The target was a 2,3-diphosphoglycerate-dependent phosphoglycerate mutase from Pseudomonadota.

Target sequence: MTDRTLFCISRHGETDWNLSGILQGWIDVPLNARGREQSREIAERLEGQHFSLICSSPLKRAAETAEIVADAWGRPPMLRHPGLKERHFGHIQGMPKDELSRSHPGLHEEILRRNPRCDFEGGESIDRFADRVMDALTEIGRTHAGSRILVITHGWVMDVITRHVMQLPRTAVLEMKRKNGECLWIEMVEGSTLRAAHISNE

Starting nanobody, numbered sequentially rather than by an antibody scheme: QVQLVESGGGLVQPGGSLRLSCVASGFTFSTAAANWFRQAPGKEREFVAGVEWADNYPYYADSVKGRFTVSRDDAKNTVYLQMNSLKPEDTGVYYCKRLFLRLPGYLWGQGTQVTVSS

Structure prediction before any mutation:
């Protein structure tokens, strides 16, 4: 019986707003030239893994990364899933992070502390965001049971997944920064339980 | 030069309606999002409603959900705020804010007064 569903969770390639330190959220910023190059590097690094499905956030930066990878691999099946979108930051989307820390230091501190009540006035609270992400992964894994799945998504989405598989509170501060193109391996067991995966180099 | 001009404010009784407009003029840049804010006298400016351009996705402050609707008309380069079931607490100067993909930062209009009073 095929009993492992494996996800490789990867961040999209670079955008100009990543370079400028500007909060993106649901703003549909495209890849820059380096981001397209990083997408090809993802395809090269993961070539030997033999993914049967590529899933992505529908936001351009993620969808473009997935298209570039797919082209390199002969276009395996692809899926867009809205549950894989970045966290919605409400009205502060498009704000430079430097401006936020200077002009809204209280809100900046709430973001750093992962205040569960913070929804950016019209955005997503931590719990609504995390529920959306985990529901999406569960749905994808159930629908594609036994598959090896590449997921192209966003930094805060990967942080949600990391906290979940490490059994940390949703408000936990993670002490690492994620690079564009970074990969996290997880598996689904018993059709519902997501946990960290150990990948053999065989 | 890009400017934002709000209009459509006025005096209205509680329970009434108003429709605000925010027109962008000058060179047209790719809009990423637009927001409405309001400020009552002696209070801080607060978020009211917004819309994202890519998905045409509206989002609202809790205090106005179900009563206000944000929309846009790209041909007229205009963002609207339909305000229904108005309350005295909705009184204030309403400002439009626009975010552009190709320019750093955002642009504010000069505001339009809304007064809800019996």
């Amino acid at each position: 019986m095929t009993d492992r569903t494996l996800f490789c969770i990867s961040r999209h390639g670079e955008t100009d707003w990543n370079l400028s330190g500007i909060l993106q959220g649901w703003i549909d910023v495209p890849l820059n030239a380096r981001g397209r190059e990083q997408s090809r590097e993802i395809a090269e690094r993961l070539e030997g893994q033999h993914f049967s499905l590529i899933c992505s956030s529908p936001l351009k930066r993620a969808a473009e990364t997935a298209e570039i990878v797919a082209d390199a691999w002969g276009r395996p099946p692809m899926l867009r899933h809205p549950g894989l979108k970045e966290r919605h930051f409400g009205h502060i989307q498009g704000m430079p992070k430097d401006e936020l820390s200077r002009s809204h230091p209280g809100l900046h501190e709430e973001i750093l502390r992962r205040n569960p009540r913070c929804d950016f006035e019209g955005g997503e609270s931590i719990d609504r965001f995390a529920d959306r992400v985990m529901d999406a992964l569960t749905e994808i894994g159930r629908t594609h049971a036994g598959s090896r799945i590449l997921v192209i998504t966003h930094g805060w989405v990967m942080d949600v997944i990391t906290r979940h598989v490490m059994q940390l509170p949703r408000t936990a501060v993670l002490e690492m920064k994620r690079k564009n193109g970074e990969c996290l391996w997880i598996e689904m067991v018993e059709g519902s339980t997501l946990r960290a995966a150990h990948i053999s180099n065989e | 030069q890009v400017q934002l001009v709000e209009s459509g404010g006025g005096l209205v009784q509680p329970g009434g309606s108003l429709r605000l407009s925010c027109v962008a003029s000058g060179f047209t840049f790719s809009t990423a999002a637009a927001n409405w804010f309001r400020q009552a006298p002696g209070k801080e400016r607060e978020f009211v409603a917004g819309v994202e351009w890519a998905d045409n996705y509206p989002y609202y402050a809790d205090s106005v959900k179900g009563r206000f609707t944000v929309s846009r008309d790209d041909a007229k380069n205009t963002v609207y705020l339909q305000m229904n079931s108005l309350k005295p607490e909705d009184t204030g100067v309403y400002y439009c804010k626009r975010l552009f993909l190709r320019l750093p930062g955002y642009l504010w209009g000069q505001g339009t007064q809304v007064t809800v009073s019996s």

All structures and binding outcomes described here were computed, and none was measured in an assay.

The first step made the change Y106Q in the binder's CDR3, where the tyrosine had hydrogen-bonded to target E99. With Y106Q, the binder was predicted to bind less tightly, and the starting sequence remained the working design. The glutamine found no lasting partner. Although it can form hydrogen bonds, it probably lacked the reach and rigidity of the aromatic ring.

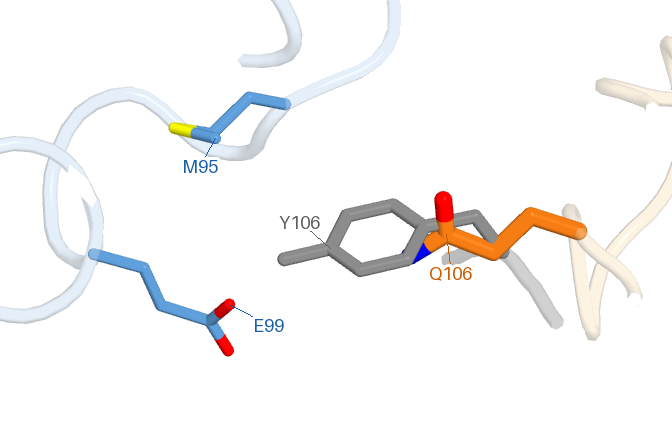
Binder change Y106Q near target M95 and E99, with the old side chain in gray, the new one in orange and target residues in blue. Each close-up shows one of several predicted models, with close polar atoms joined by dashes; only those that persist from model to model count as bonds in the text.

The second step paired A33L in CDR1 with A54Q in CDR2. A33 had only grazed target I27, while A54 rested against target D28. With these changes, the modelled binder gripped the target far worse, and both were dropped. It could no longer be placed reliably on the target. Larger side chains may have crowded spaces suited to alanine, though either change could have been responsible.

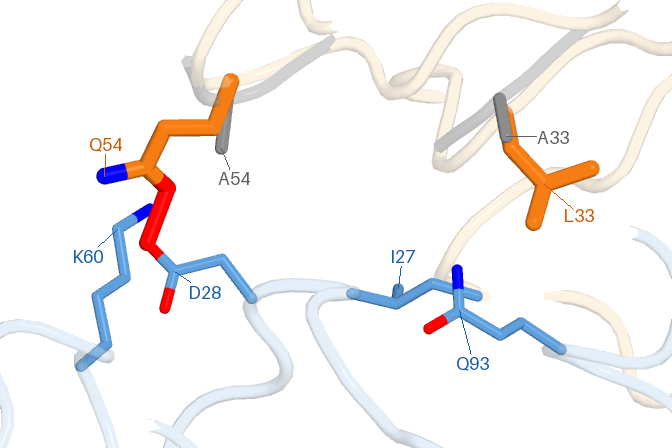
Binder changes A54Q and A33L, with target I27, D28, K60 and Q93.

The third step combined Y59E, L99I, L101F and Y106S. In CDR2, Y59 had lain against target H88, G90 and G122. In CDR3, L99 had touched target W17, I27 and G94, L101 had touched target V29, and Y106 had bonded to target E99. As for this set, the binder ended up with far worse predicted binding, and it was discarded. No dependable arrangement of the complex emerged. Removing two aromatic rings while reshaping two hydrophobic side chains plausibly disturbed too much of the interface at once.

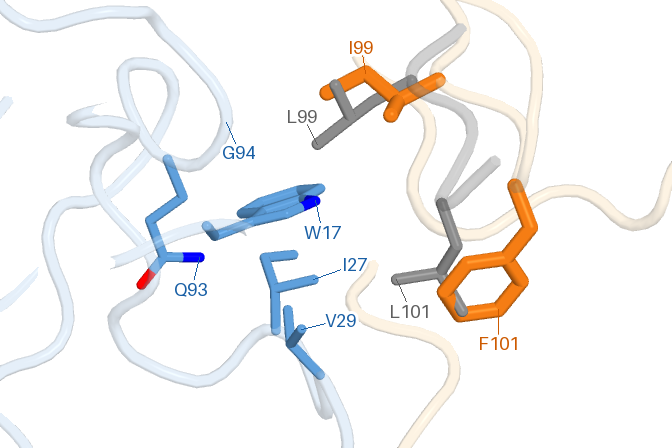
Binder changes L101F and L99I laid onto the earlier design's pose, with target W17, I27, V29, Q93 and G94.

The fourth step tried A32S, E52D, Y59L and Y106F. A32 in CDR1 had leaned on target I27, and E52 in CDR2 had touched target W26 and hydrogen-bonded to target H88 and Q93. Y59 and Y106 had their original contacts. The takeaway for this group was that predicted binding deteriorated sharply, so the working design stood. The binder's position became uncertain. Losing the flat ring at 59 or the hydroxyl at 106 could have mattered, but no single change could be blamed.

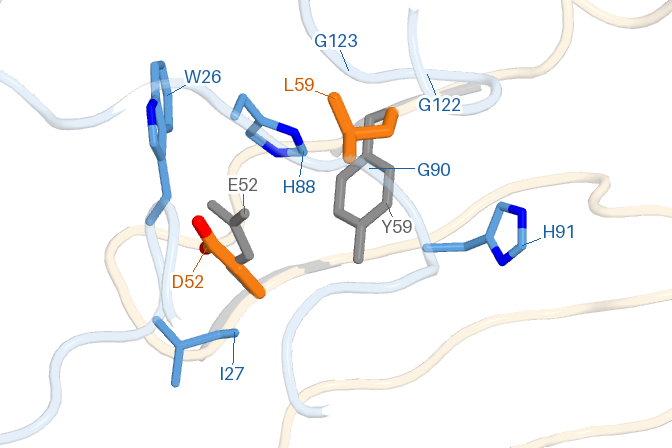
Binder changes Y59L and E52D laid onto the earlier design's pose, with target residues including W26, H88, G90 and G122.

The fifth step made A32V alone, enlarging the side chain that met target I27. With A32V, the binder appeared in the model to bind about as tightly, and alanine was retained. Valine kept the I27 contact. Binder L101 gained target P30, while binder L99 lost target W17 and I27, suggesting that hydrophobic contact had been redistributed with little net benefit.

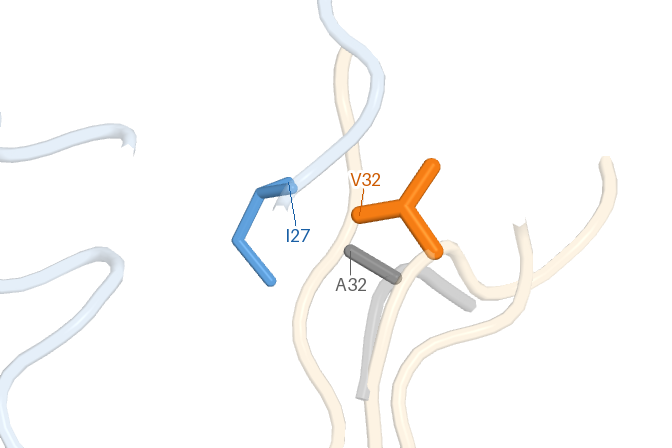
Binder change A32V beside target I27.

The sixth step was P58A, at a CDR2 position with no persistent target contact. With P58A, the binder was predicted to grip the target better, and this became the working design. Alanine made no contact either, but binder Y59 and Y106 gained hydrogen bonds to the backbone of target G90 and Q93, respectively, while binder E52 lost its contact with target W26. Proline restricts backbone geometry, so removing it may have let the neighboring residues settle more favorably.

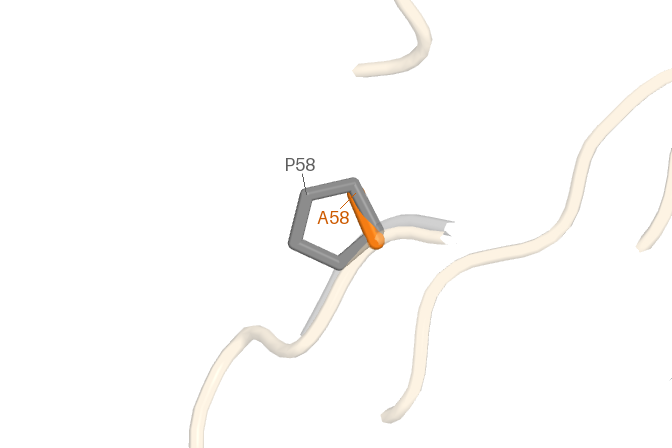
Binder change P58A, with no target residue close enough to be drawn.

The seventh step introduced E52P, Y59T, L99D and Y106F. E52 had bonded to target H88 and Q93, and Y59 had covered target H88, G90 and G122. L99 had met target W17, I27 and G94, and Y106 had engaged target Q93 and G94. As for these changes, the binder ended up binding far worse in the prediction, and none was kept. There was no trustworthy pose to inspect. Possible causes included the loss of the hydrogen-bonding carboxylate at 52 and the placement of a charge at 99 among largely nonpolar neighbors.

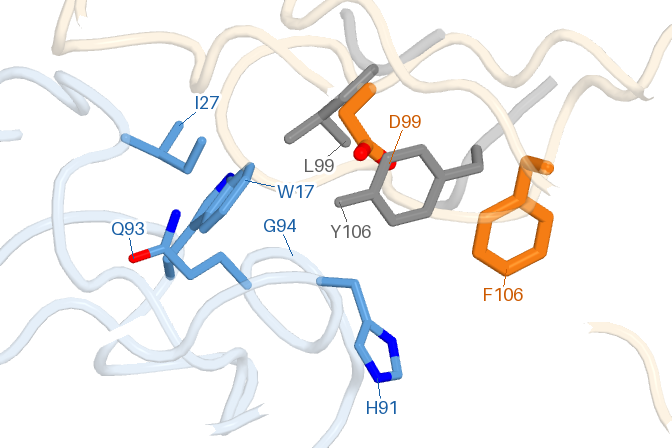
Binder changes Y106F and L99D laid onto the earlier design's pose, with target W17, I27, H91, Q93 and G94.

The eighth step joined Y57R in CDR2 to K97Q at the base of CDR3. Y57 had nestled against target W26 and H88, whereas K97 had only brushed target H91. Here the takeaway was a large drop in computed binding, and the pair was rejected. The model could not settle on a binding position. Arginine may have been a poor substitute for a ring beside two aromatic side chains, especially with positively charged target K85 nearby, but K97Q was not tested separately.

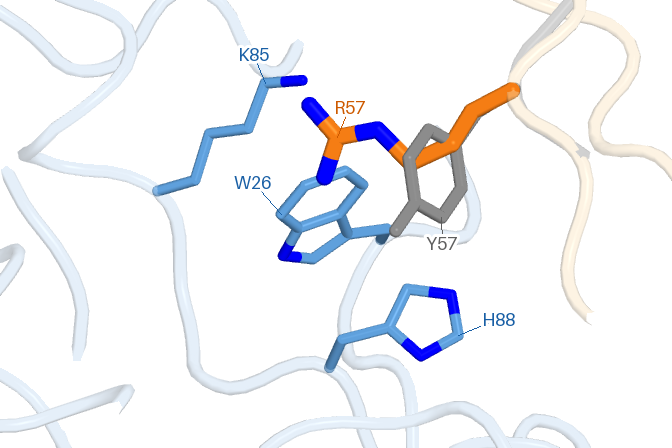
Binder change Y57R laid onto the earlier design's pose, with target W26, K85 and H88.

The ninth step made D55G and L99P. D55 in CDR2 had formed a salt bridge with target K85, and L99 had contacted target W17, I27 and G94. With this pair, the binder was expected to bind far less tightly, leaving the working design unchanged. Its placement was again unreliable. Glycine could not supply the charge pairing, and proline could have both reduced hydrophobic contact and bent CDR3.

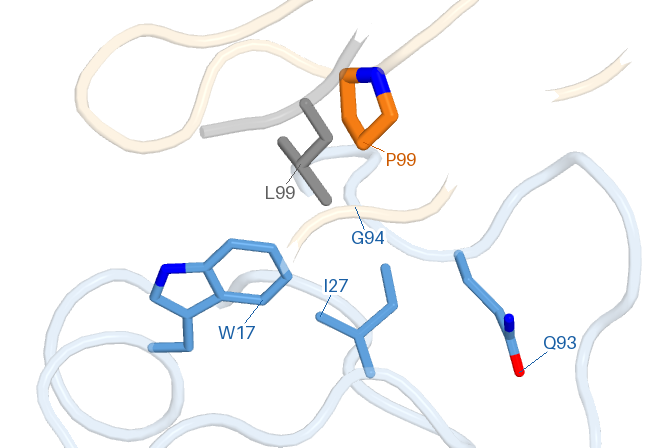
Binder change L99P, with target W17, I27, Q93 and G94.

The tenth step combined N35S, E52R, A54Y and Y106W. N35 in CDR1 had lightly touched target H91, E52 had bonded to target H88 and Q93, A54 had sat against target D28, and Y106 had met target Q93 and G94. With these four, the binder's predicted grip was far worse, and they were set aside. No convincing complex was obtained. Charge reversal at 52 and added bulk at 54 were plausible causes, though neither was isolated.

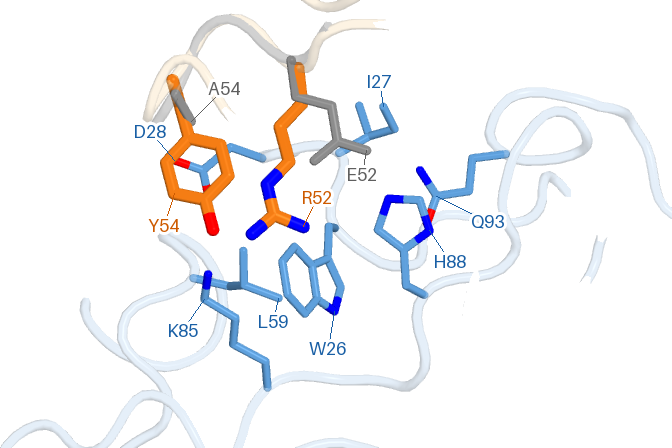
Binder changes E52R and A54Y laid onto the earlier design's pose, with target residues including D28, K85, H88 and Q93.

The eleventh step brought together A33S, E52D, R102S and Y106W. A33 had skimmed target I27, and R102 in CDR3 had no regular partner. E52 had bonded to target H88 and Q93, and Y106 had touched target G94 and bonded to the backbone of Q93. As for this combination, the binder ended up with better predicted binding, and all four changes entered the working design.

D52 preserved the bonds to target H88 and Q93, and W106 bonded to the backbone of target G94. S33 still only skimmed I27, S102 made no steady contact, and binder Y59 lost its bond to target G90. The gain could not be assigned to one change. E52D and Y106W had each appeared in a losing group, which showed that a poor combination need not condemn every member.

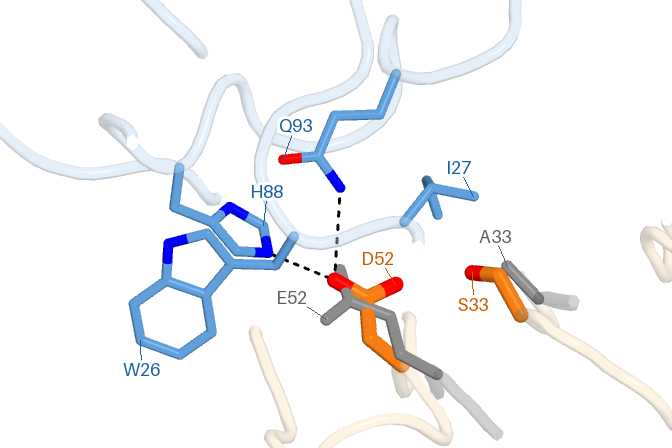
Binder changes E52D and A33S, with target W26, I27, H88 and Q93.

The twelfth step, W106G, removed the side chain from the residue bonded to the backbone of target G94. The takeaway for W106G was that modelled binding deteriorated, so tryptophan stayed. Glycine had no stable contact. Elsewhere, binder L99 touched target G94, the backbone of binder L101 bonded to target W17, and binder P104 reached target I22, but these gains evidently did not compensate. Together with Y106Q, this suggested that a large aromatic residue suited position 106.

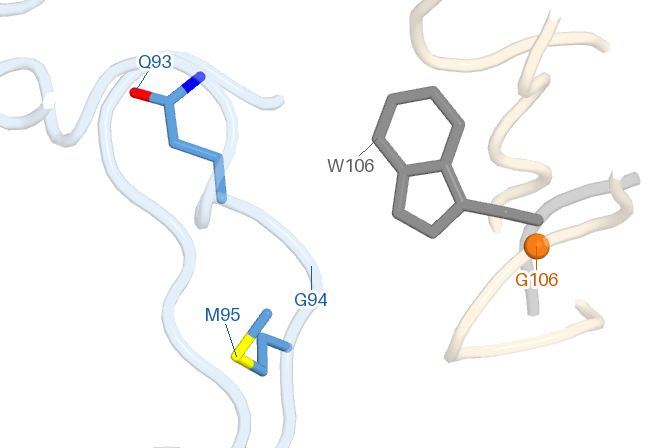
Binder change W106G, with target Q93, G94 and M95.

The thirteenth step revisited A32V, now that A32 only grazed target I27. With A32V, the binder was computed to bind about as tightly as before, and the change was not adopted. Valine also made only slight contact with I27, so the position seemed to tolerate extra bulk without rewarding it.

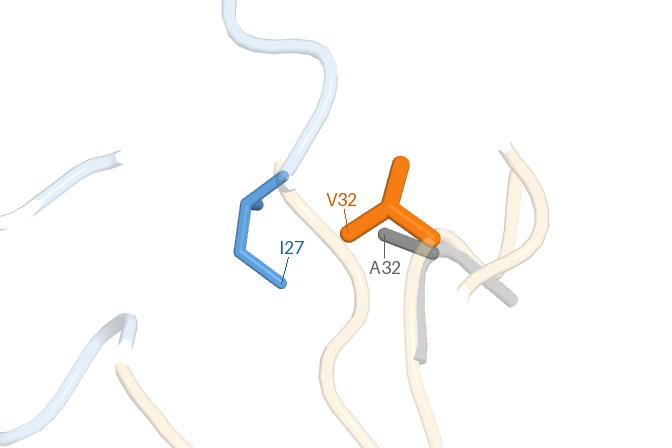
Binder change A32V next to target I27.

The fourteenth step coupled A32V, beside target I27, with G105S at a CDR3 position that had no consistent target contact. With both, the binder was predicted to grip far worse, and neither was kept. It lacked a reliable pose. Since A32V alone had been neutral in the same design, the result pointed to G105S, by itself or together with the valine. Glycine may have allowed a loop conformation that serine disfavored.

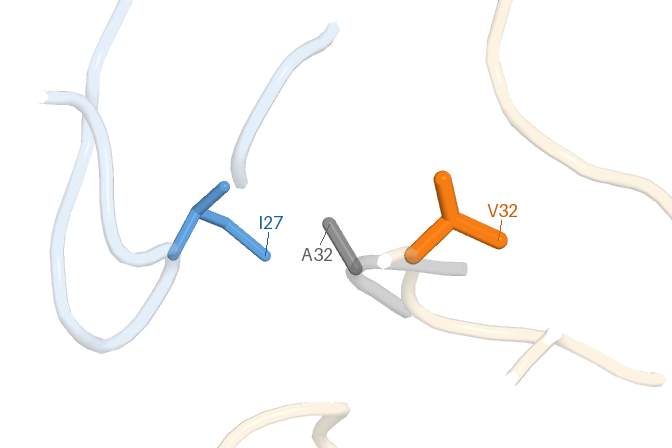
Binder change A32V laid onto the earlier design's pose, with target I27.

The fifteenth step replaced two phenylalanines, through F29S in CDR1 and F100L in CDR3. Neither had been in steady contact with the target. As for this pair, the binder ended up binding better in the model, and both changes were carried forward. The new residues also stayed clear of the target. Binder W106 lost its bond to target G94, and binder D62 came close to the like-charged target D119, so the contacts did not explain the gain.

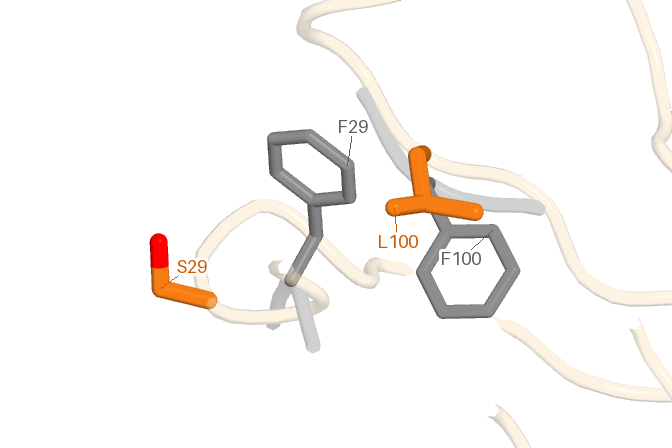
Binder changes F29S and F100L, with no target residue close enough to be drawn.

The sixteenth step tried S29F, D52I, A58K and L99I. S29 and A58 had no lasting contacts, D52 had bonded to target H88 and Q93, and L99 had pressed against target W17 and I27. The takeaway for these changes was a steep fall in predicted binding, and the working design was retained. No pose could be trusted. Isoleucine could not make the side-chain hydrogen bonds of D52, although the other changes may also have contributed.

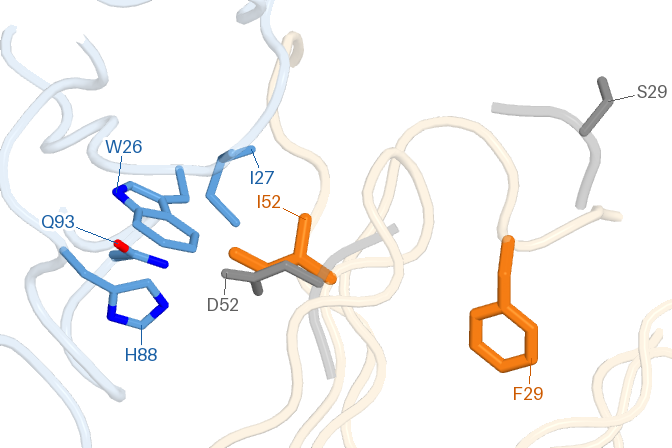
Binder changes D52I and S29F laid onto the earlier design's pose, with target W26, I27, H88 and Q93.

The seventeenth step paired Y57L with L99I. Y57 had rested on target W26 and H88, and L99 on target W17 and I27. With these changes, the binder was predicted to bind far less tightly, and both were rejected. L57 kept W26 but lost H88, while I99 only brushed target W17, Q93 and G94. Binder D52 lost its bond to target Q93, and binder L101 lost target W17, despite new contacts from binder A32 to target I27 and binder W106 to target M95. Both replacements were hydrophobic, so side-chain shape probably mattered as well as hydrophobicity.

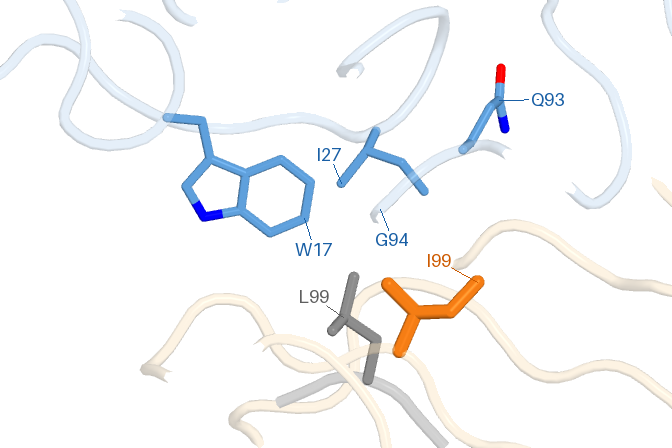
Binder change L99I, with target W17, I27, Q93 and G94.

The best design overall came from the fifteenth step and carried F29S, A33S, E52D, P58A, F100L, R102S and Y106W. It was predicted to bind far better than the starting nanobody, with a confidently modelled interface.

Final sequence: QVQLVESGGGLVQPGGSLRLSCVASGFTSSTASANWFRQAPGKEREFVAGVDWADNYAYYADSVKGRFTVSRDDAKNTVYLQMNSLKPEDTGVYYCKRLLLSLPGWLWGQGTQVTVSS

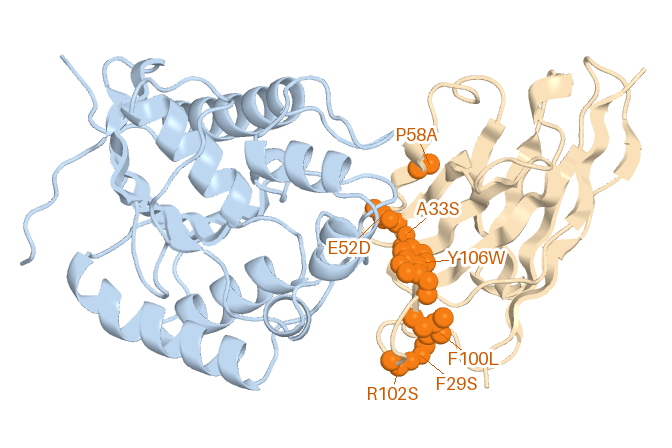
The whole final complex, with the target in pale blue, the binder in pale orange and side chains that differ from the start as orange spheres.

Against this largely loop-formed site, the predictions favored a CDR2 that combined acidic and aromatic side chains. Binder D52 hydrogen-bonded to target H88 and Q93, D55 paired with target K85, and the small A54 fitted against target D28. Binder Y57 lay against target W26 and H88, and Y59 against target H88, G90 and G122. In the binder's framework, F37 and F47 met target H91, with F47 also reaching target E121. In CDR3, the favored designs had leucine at 99, against target W17 and I27, and at 101, against target W17 and V29. They also kept a large aromatic residue at 106, although it had no steady contact in the final model.

The predictions disfavored glutamine or glycine at binder position 106 and, less directly, serine at 105. Losing the acid at 52 or 55, replacing Y57, Y59 or L99, or enlarging A54 always accompanied a large predicted loss, but only in combinations, so the individual costs remained uncertain. Valine at 32 offered no advantage, and the possible repulsion between binder D62 and target D119 went untested. Positions away from the target also deserved attention, since both P58A and the F29S and F100L pair improved predicted binding without touching it.